# Design review of a minibinder against a WbqC family protein

An arginine, the second in an Arg-Arg-Gly-Arg loop, was the most distinctive residue of this site on a WbqC family protein from Roseobacteraceae. All structures and binding effects described here were computed, and none was measured.

Target sequence: MRVAVMQPYLYPYLGYFHLIASVDLFLIFDCVQFPRRGRVHRAPVPQKEAWLTLPLARQPRDTLISELAFAENAEVIWRERLDRLPWMAQAPALRATLTPLRTGRVSDYLAAQLIFACDALGIGTKIQLSSSYRVTSKLQAQDRVIALAHATGATSYVNLPGGRSLYDAAAFSAAGLSLSFVSKYNGPFQSMLHALATQPYPRLRSALAELPAPSAA

Starting binder: RRRKRVDYSFLTGEELFPALQFFSSGGRLPGTPYARELRAVWDYLNDPDVDINDEDDDDFLFLRR

This is the structural model for those sequences.
Amino acid sequence: MRVAVMQPYLYPYLGYFHLIASVDLFLIFDCVQFPRRGRVHRAPVPQKEAWLTLPLARQPRDTLISELAFAENAEVIWRERLDRLPWMAQAPALRATLTPLRTGRVSDYLAAQLIFACDALGIGTKIQLSSSYRVTSKLQAQDRVIALAHATGATSYVNLPGGRSLYDAAAFSAAGLSLSFVSKYNGPFQSMLHALATQPYPRLRSALAELPAPSAA
Amino acid sequence: RRRKRVDYSFLTGEELFPALQFFSSGGRLPGTPYARELRAVWDYLNDPDVDINDEDDDDFLFLRR
């Protein structure tokens, strides 16, 4: 059983979906610190505004992604932001999925969006939140990833090749896990949101299928 | 109101996204020059004074590499 672990992004780039497609289980890494200027809560879009941003409540710097909450008037703000995207009108199913800020956590919303995008791309990988696993808060980085892989019953961990220098293959081997990497993704690193709104899904599935198969560490 | 950008032109998206995840999970690297540059990028992008709801923020927007 192959597993990957990555922090959630609001409609990530194509290479992220290639990682999801390369495993049997994908864990949304929401049990880690929220990167404030990352792509967890926002996606770059081709419009006058630089970002499409989920409106979040104020929180301390060290807030976990799993602890994020929507702002008090988030539903009104979010609808207005979506309505400013003229290309969204041609994608009523995508818009219908995006619009409700459902009850529960921001992590649950991000998971639902990722699952919708995976379905559109023909990706059947099982997706779960890492916060649903009981892993001690003391484990950090590689040790946390190894503990999550064990908790899922995984025997193989798959990562992005840009992370190769950040992890110790010997530590994974000592833990009884094989470590492998998807092929290097050369871009673009734009959010798939616009493509999902404007292009036929079979074309997007073909683009994903053209990416090379994973290789061992 | 914008802080002077830290230069992260040495990173592609393939390197930047895993680095953000690594530091967000509490990762630590040996004190190599590369590790210090990665840490500086993380600290810049996680400045507590940043308004996370600012849609005009142009950092991290266009990874063209």
């Amino acid at each position: 059983m192959r597993v990957a672990v990555m922090q959630p992004y609001l409609y990530p780039y194509l290479g992220y979906f290639h990682l999801i497609a390369s495993v049997d289980l994908f864990l949304i890494f929401d049990c880690v610190q929220f990167p404030r200027r990352g792509r967890v809560h926002r996606a770059p879009v081709p419009q006058k505004e630089a970002w499409l941003t989920l409106p979040l409540a104020r929180q301390p710097r060290d807030t976990l992604i799993s602890e994020l909450a929507f702002a008090e008037n988030a539903e009104v703000i979010w609808r207005e932001r979506l309505d400013r995207l003229p290309w969204m009108a041609q994608a009523p199913a995508l818009r219908a999925t995006l619009t409700p800020l459902r009850t529960g956590r921001v992590s649950d919303y991000l998971a639902a969006q990722l699952i919708f995008a995976c379905d559109a791309l023909g990706i059947g990988t099982k997706i779960q939140l890492s916060s649903s696993y009981r892993v001690t808060s003391k484990l950090q980085a590689q040790d946390r990833v190894i503990a999550l892989a064990h908790a899922t019953g995984a025997t193989s961990y798959v990562n992005l090749p840009g992370g190769r220098s950040l992890y110790d293959a010997a530590a994974f081997s000592a833990a009884g896990l094989s470590l492998s990497f998807v092929s290097k993704y050369n871009g673009p690193f734009q959010s798939m949101l616009h493509a999902l709104a404007t292009q036929p899904y079979p074309r997007l599935r073909s683009a994903l299928a053209e990416l090379p198969a994973p290789s061992a560490a | 109101r914008r802080r002077k950008r830290v230069d992260y032109s040495f990173l592609t998206g393939e390197e930047l996204f895993p680095a953000l995840q690594f530091f967000s999970s509490g990762g630590r690297l040996p004190g190599t020059p590369y590790a210090r540059e990665l840490r500086a990028v993380w600290d810049y992008l996680n400045d507590p004074d940043v308004d996370i709801n600012d849609e005009d923020d142009d950092d991290f927007l266009f990874l063209r590499r």

That arginine, target Arg37, met the second helix and acidic tail of the 65-residue binder. The binder's first helix lay against target Gln7, Tyr9, Tyr13 and Phe29. Each variant was made from, and compared with, the best design so far, called the template.

1. Gly27Leu appeared to impair predicted binding severely. The glycine, in the loop after the first helix, had only grazed target Ala141. Leucine packed against it, but binder Phe17 lost contact with target Tyr13 and Phe189. The loop may have needed a backbone shape that glycine adopts most easily.

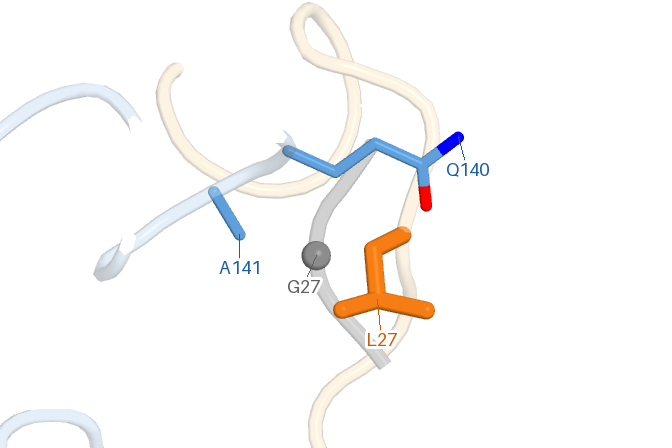
Gly27Leu beside target Gln140 and Ala141, with the old side chain in gray, the new one in orange and target residues in blue. The close-ups each come from a single predicted structure, whose polar contacts are dashed; some don't hold up in repeat predictions, and the text doesn't count them.

2. The binder bearing Asp58Glu outperformed the template in the prediction and replaced it. Neither tail residue made steady contact with the target. Elsewhere, the backbones of binder Tyr44 and Asp59 gained hydrogen bonds to target Arg37 and Arg42, and binder Leu63 packed on target Arg39. The longer acid may have helped the tail settle.

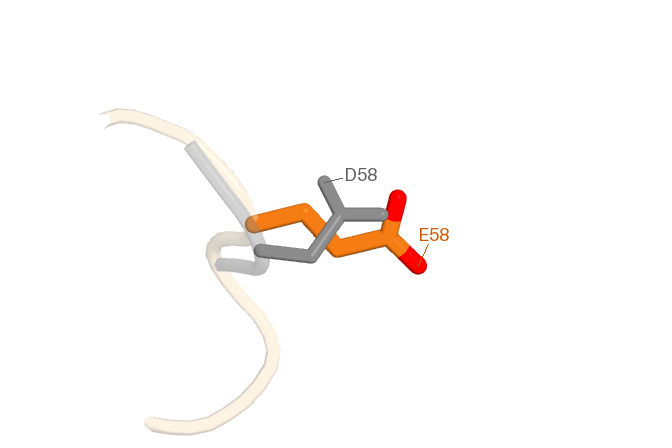
Asp58Glu, with no target residue close enough to be drawn.

3. Adding Ala19Leu was expected to make binding tighter, and it was carried forward. Both side chains, on the first helix, only brushed target Leu166, so direct contact did not explain the gain. Further along, binder Ser24 gained packing on target Val32 and a hydrogen bond to the backbone of target Gln33.

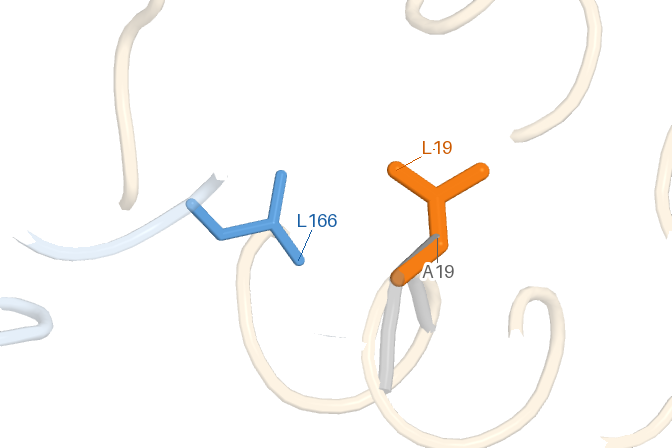
Ala19Leu with target Leu166.

4. Phe17Asp with Ile52Val appeared to weaken predicted binding. On the first helix, Phe17 had packed on target Tyr9, Tyr13 and Arg39. Aspartate hydrogen-bonded to both tyrosines and formed a salt bridge with the arginine, but binder Gln21 and Ser24 lost their hydrogen bonds to target Gln7. In the tail, valine kept isoleucine's packing on target Phe34, Arg36, His41 and Leu56, which cast suspicion on the aspartate.

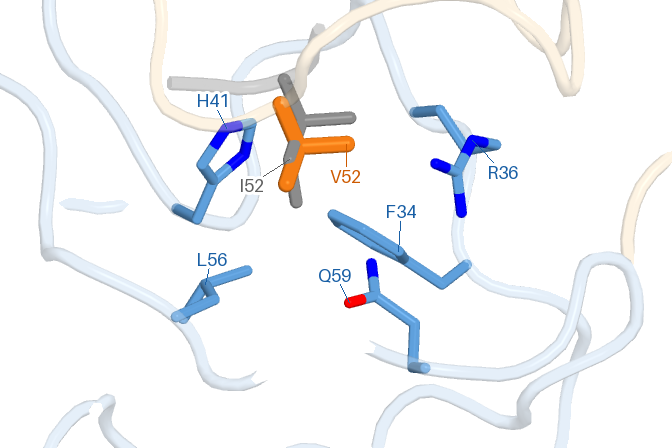
Ile52Val among target Phe34, Arg36, His41, Leu56 and Gln59.

5. The binder bearing Phe17Met and Leu63Pro underperformed the template in the model. Methionine preserved the ring's contacts and also reached target Phe189. Proline, near the end of the tail, gave up leucine's packing on target Arg39 and Phe189. That loss was a plausible cause, although the two substitutions were not tested separately.

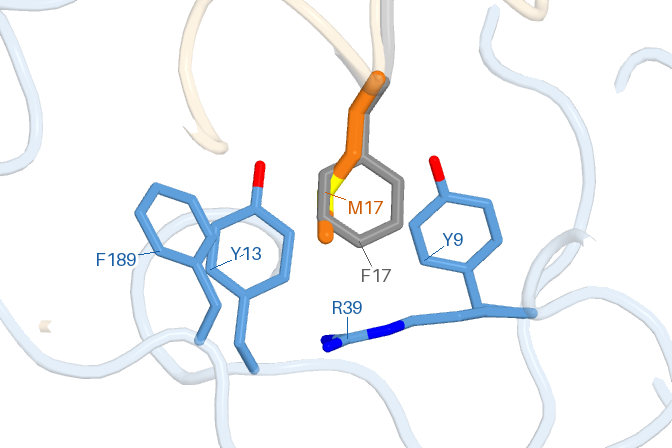
Phe17Met with target Tyr9, Tyr13, Arg39 and Phe189.

6. Adding Phe17Asp alone was expected to make binding much weaker. Aspartate again bonded to target Tyr9, Tyr13 and Arg39, and binder Gln21 and Ser24 again lost their hold on target Gln7. The new polar bonds probably could not repay the cost of stripping water from a charge and removing an aromatic ring. The milder loss in variant 4 suggested that Val52 had softened the damage.

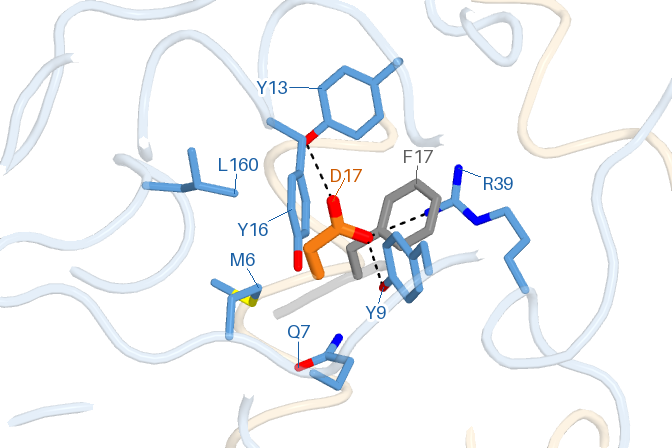
Phe17Asp with target Met6, Gln7, Tyr9, Tyr13, Tyr16, Arg39 and Leu160.

7. Thr12Ser appeared to have no effect on predicted binding, and the template stayed as it was. Neither residue, just ahead of the first helix, touched the target steadily. Serine kept the hydroxyl and dropped a methyl group that seemed dispensable.

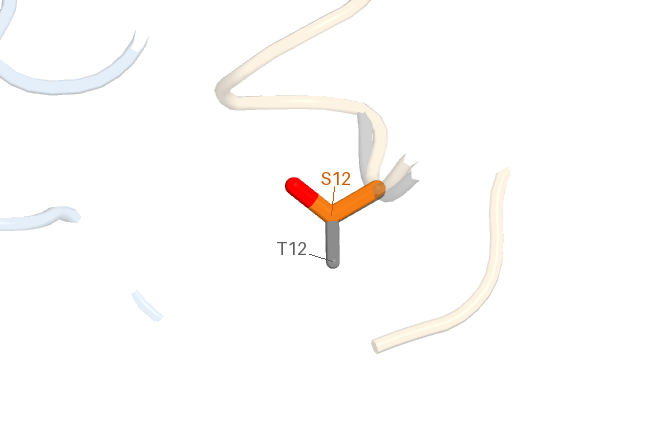
Thr12Ser, with no target residue near enough to be shown.

8. The binder bearing Arg28Thr performed like the template in the prediction and was not kept. Arginine, in the loop between the helices, had made only glancing contact with target Gln140, and threonine made no steady contact. A distant hydrogen bond from binder Asn53 to the backbone of target Leu56 also disappeared, without evident cost.

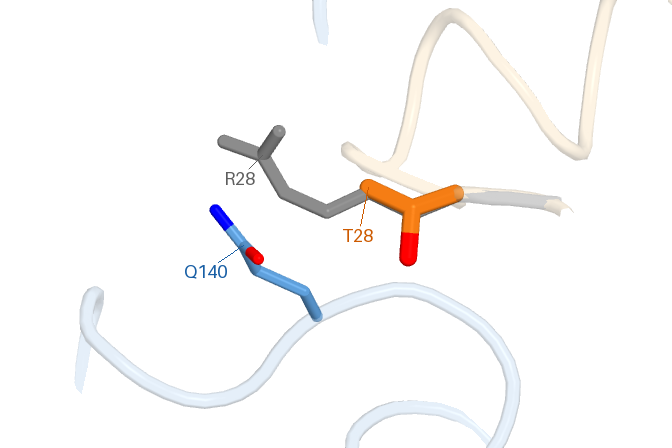
Arg28Thr near target Gln140.

9. Adding Ile52Val and Asp59Val was expected to tighten binding, and both entered the template. Val52 retained the packing on target Phe34, Arg36, His41 and Leu56, while binder Asn53 gained contact with target Pro55. Val59 gave up aspartate's salt bridge to target Arg37 but still packed on it and kept the backbone hydrogen bond to target Arg42. Valine favors extended backbones, which may have suited this stretch of tail, but neither substitution could be credited alone.

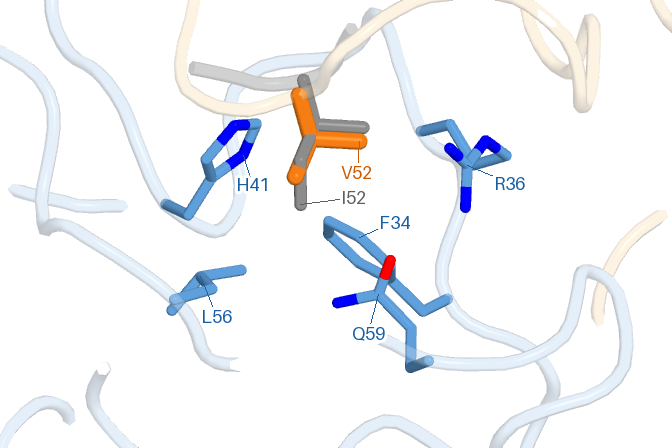
Ile52Val with target Phe34, Arg36, His41, Leu56 and Gln59.

10. Gly27Ser appeared to impair predicted binding greatly. Serine only skimmed target Gln140 and Ala141, while the first helix lost packing from binder Glu14 to target Pro161 and Lys184, and from binder Pro18 to target Leu160. Since a small polar residue and the larger leucine both fared badly, glycine's backbone freedom seemed the likely requirement.

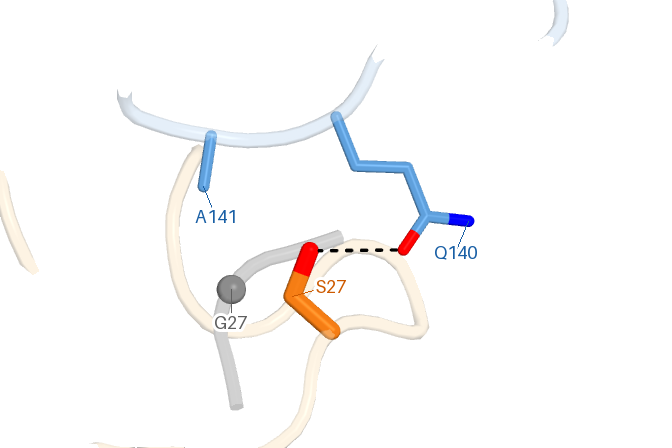
Gly27Ser beside target Gln140 and Ala141.

11. The binder bearing Val52Pro and Phe60Pro fell far below the template in the model. Pro52 kept valine's contacts. Further down the tail, Pro60 still touched target Trp51 but lost phenylalanine's packing on target Gly38 and Arg39 and its backbone hydrogen bond to Arg39. Proline restricts the backbone and has no amide hydrogen to donate. The losses pointed toward position 60, though strain at 52 could not be excluded.

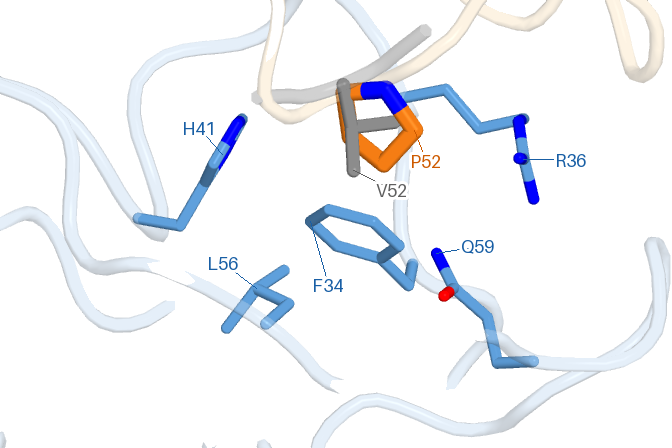
Val52Pro among target Phe34, Arg36, His41, Leu56 and Gln59.

12. Adding Gly26Leu was expected to make binding far weaker. Leucine packed on target Gln140 and Ala141, which glycine had scarcely reached. However, binder Ser24 lost both its packing and its backbone hydrogen bond with target Gln33. Bulk just beyond the first helix probably shifted the helix end away from that partner.

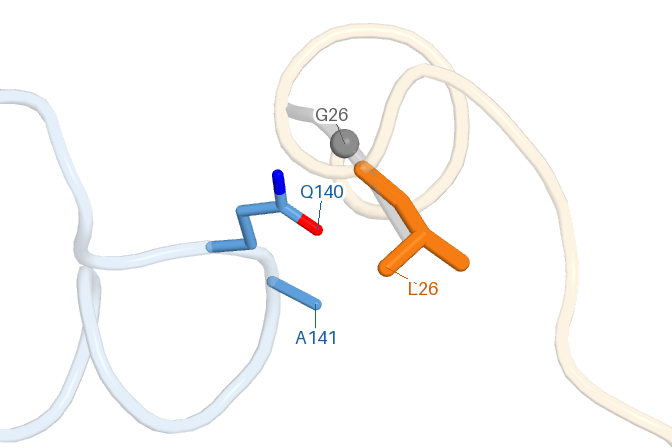
Gly26Leu beside target Gln140 and Ala141.

13. Val59Leu with Phe60Gln appeared to reduce predicted binding. Leu59 lost valine's packing on target Arg37 and backbone bond to target Arg42, and merely grazed target Trp51. Gln60 kept none of the ring's contacts with target Gly38, Arg39 and Trp51. Binder Leu61 and Leu63 also lost packing, suggesting that the tail had loosened, although either substitution could have been responsible.

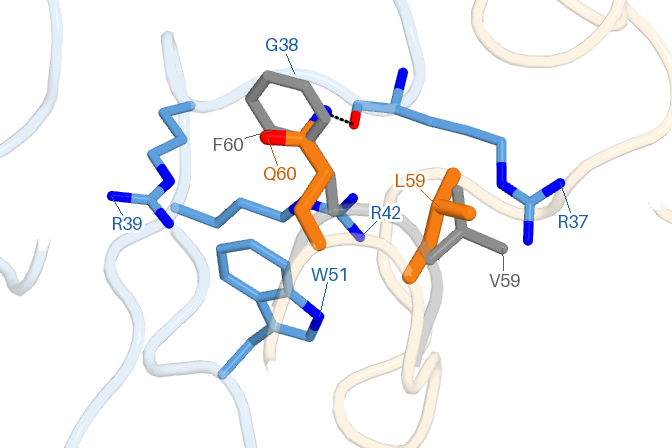
Val59Leu and Phe60Gln with target Arg37, Gly38, Arg39, Arg42 and Trp51.

14. The binder bearing Asp57Asn underperformed the template by a wide margin in the prediction. The aspartate had formed salt bridges with target Arg37 and Arg42, and its backbone had hydrogen-bonded to target Trp51. Asparagine, similar in size but neutral, lost these bonds and was left barely in reach of the arginines. The negative charge therefore seemed to anchor the tail.

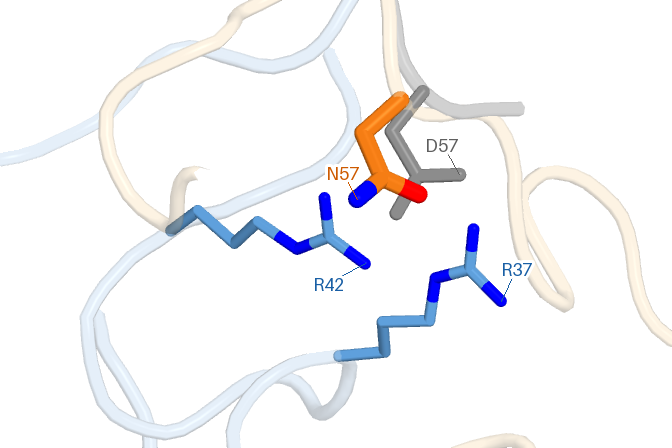
Asp57Asn with target Arg37 and Arg42.

15. Adding Gln21Met was expected to leave binding no different, and it was not adopted. From the first helix, glutamine had hydrogen-bonded to the backbones of target Val5 and Gln7 and packed on target Met6, Gln7 and Phe29. Methionine lost the bonds but packed on all of these residues. Nonpolar contact apparently made up for the polar interactions.

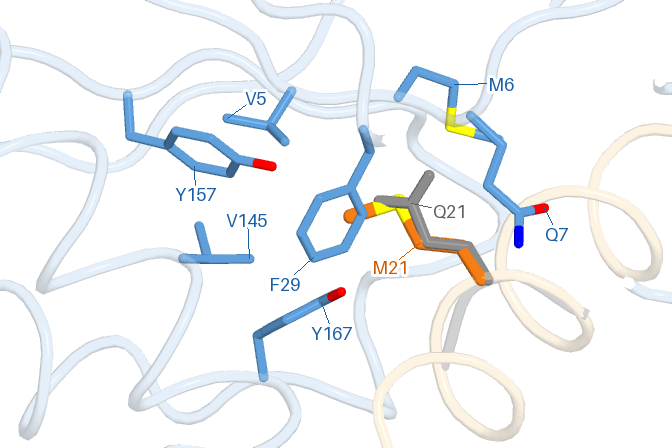
Gln21Met with target Val5, Met6, Gln7, Phe29, Val145, Tyr157 and Tyr167.

16. Leu20Val appeared to impair predicted binding. Leucine had lightly touched target Gln7 and Gly38, whereas valine packed on target Pro35. On the second helix, binder Asp43 and Asn46 lost their bonds to target Arg61, but that had also happened harmlessly in variant 15. The contacts thus gave no clear explanation, and valine may simply have suited the first helix less well.

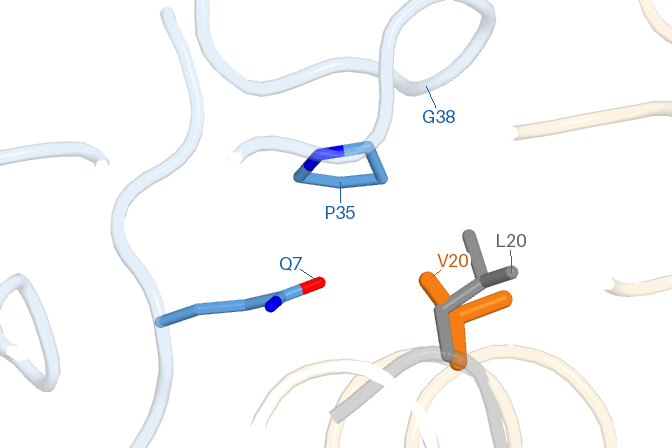
Leu20Val with target Gln7, Pro35 and Gly38.

17. The binder bearing Gly13Phe did far worse than the template in the model. At the start of the first helix, the new ring packed on target Phe189, which glycine had only brushed. Binder Leu63 lost its packing on target Phe189 and Arg39, and binder Phe60 lost its backbone bond to Arg39. The ring probably crowded out the end of the tail.

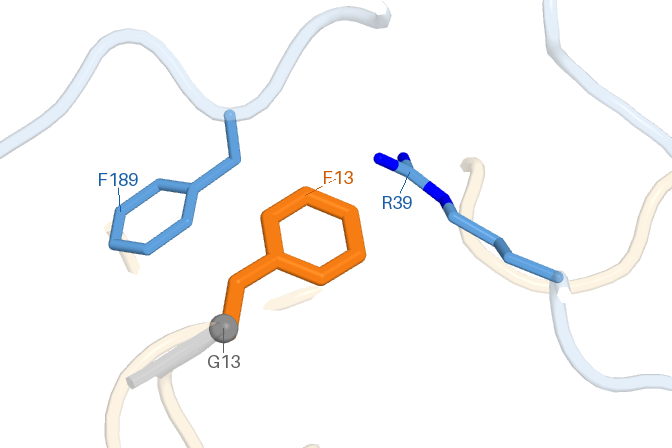
Gly13Phe with target Arg39 and Phe189.

The best design overall was variant 9, which carried Ala19Leu, Ile52Val, Asp58Glu and Asp59Val. It was predicted to bind far better than the starting design, with a confidently modelled interface.

Final binder: RRRKRVDYSFLTGEELFPLLQFFSSGGRLPGTPYARELRAVWDYLNDPDVDVNDEDDEVFLFLRR

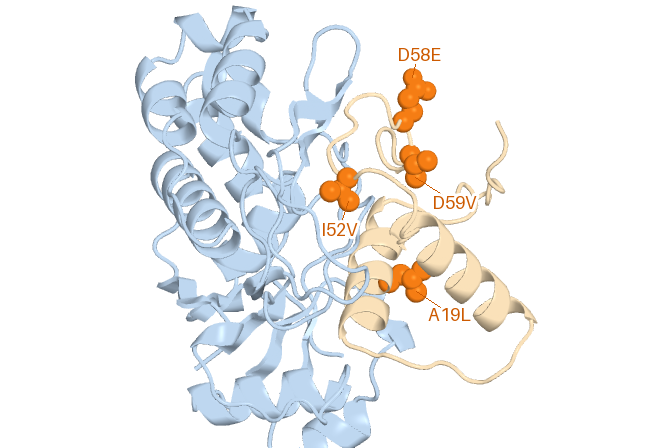
The final complex, with the target in pale blue, the binder in pale orange and the side chains that differ from the start as orange spheres.

The predictions favored a binder that held this target with both its first helix and its tail. On the helix, they favored a large nonpolar side chain at position 17 against target Tyr9, Tyr13 and Arg39, and either glutamine or methionine at 21 beside target Gln7 and Phe29. Leucine was preferred at 19 and 20, although neither made much direct contact.

In the tail, they favored a negative charge at 57 between target Arg37 and Arg42, with glutamate at 58. Less certainly, because these positions changed only in pairs, they favored valine at 52 and 59, phenylalanine at 60 and leucine at 63. Binder positions 12 and 28 tolerated the substitutions tried.

The predictions argued against neutralizing Asp57, placing an acid at 17 or, tentatively, putting proline in the tail's contact positions. They also argued against replacing Gly13, Gly26 or Gly27, where new packing on the target came with losses elsewhere in the interface.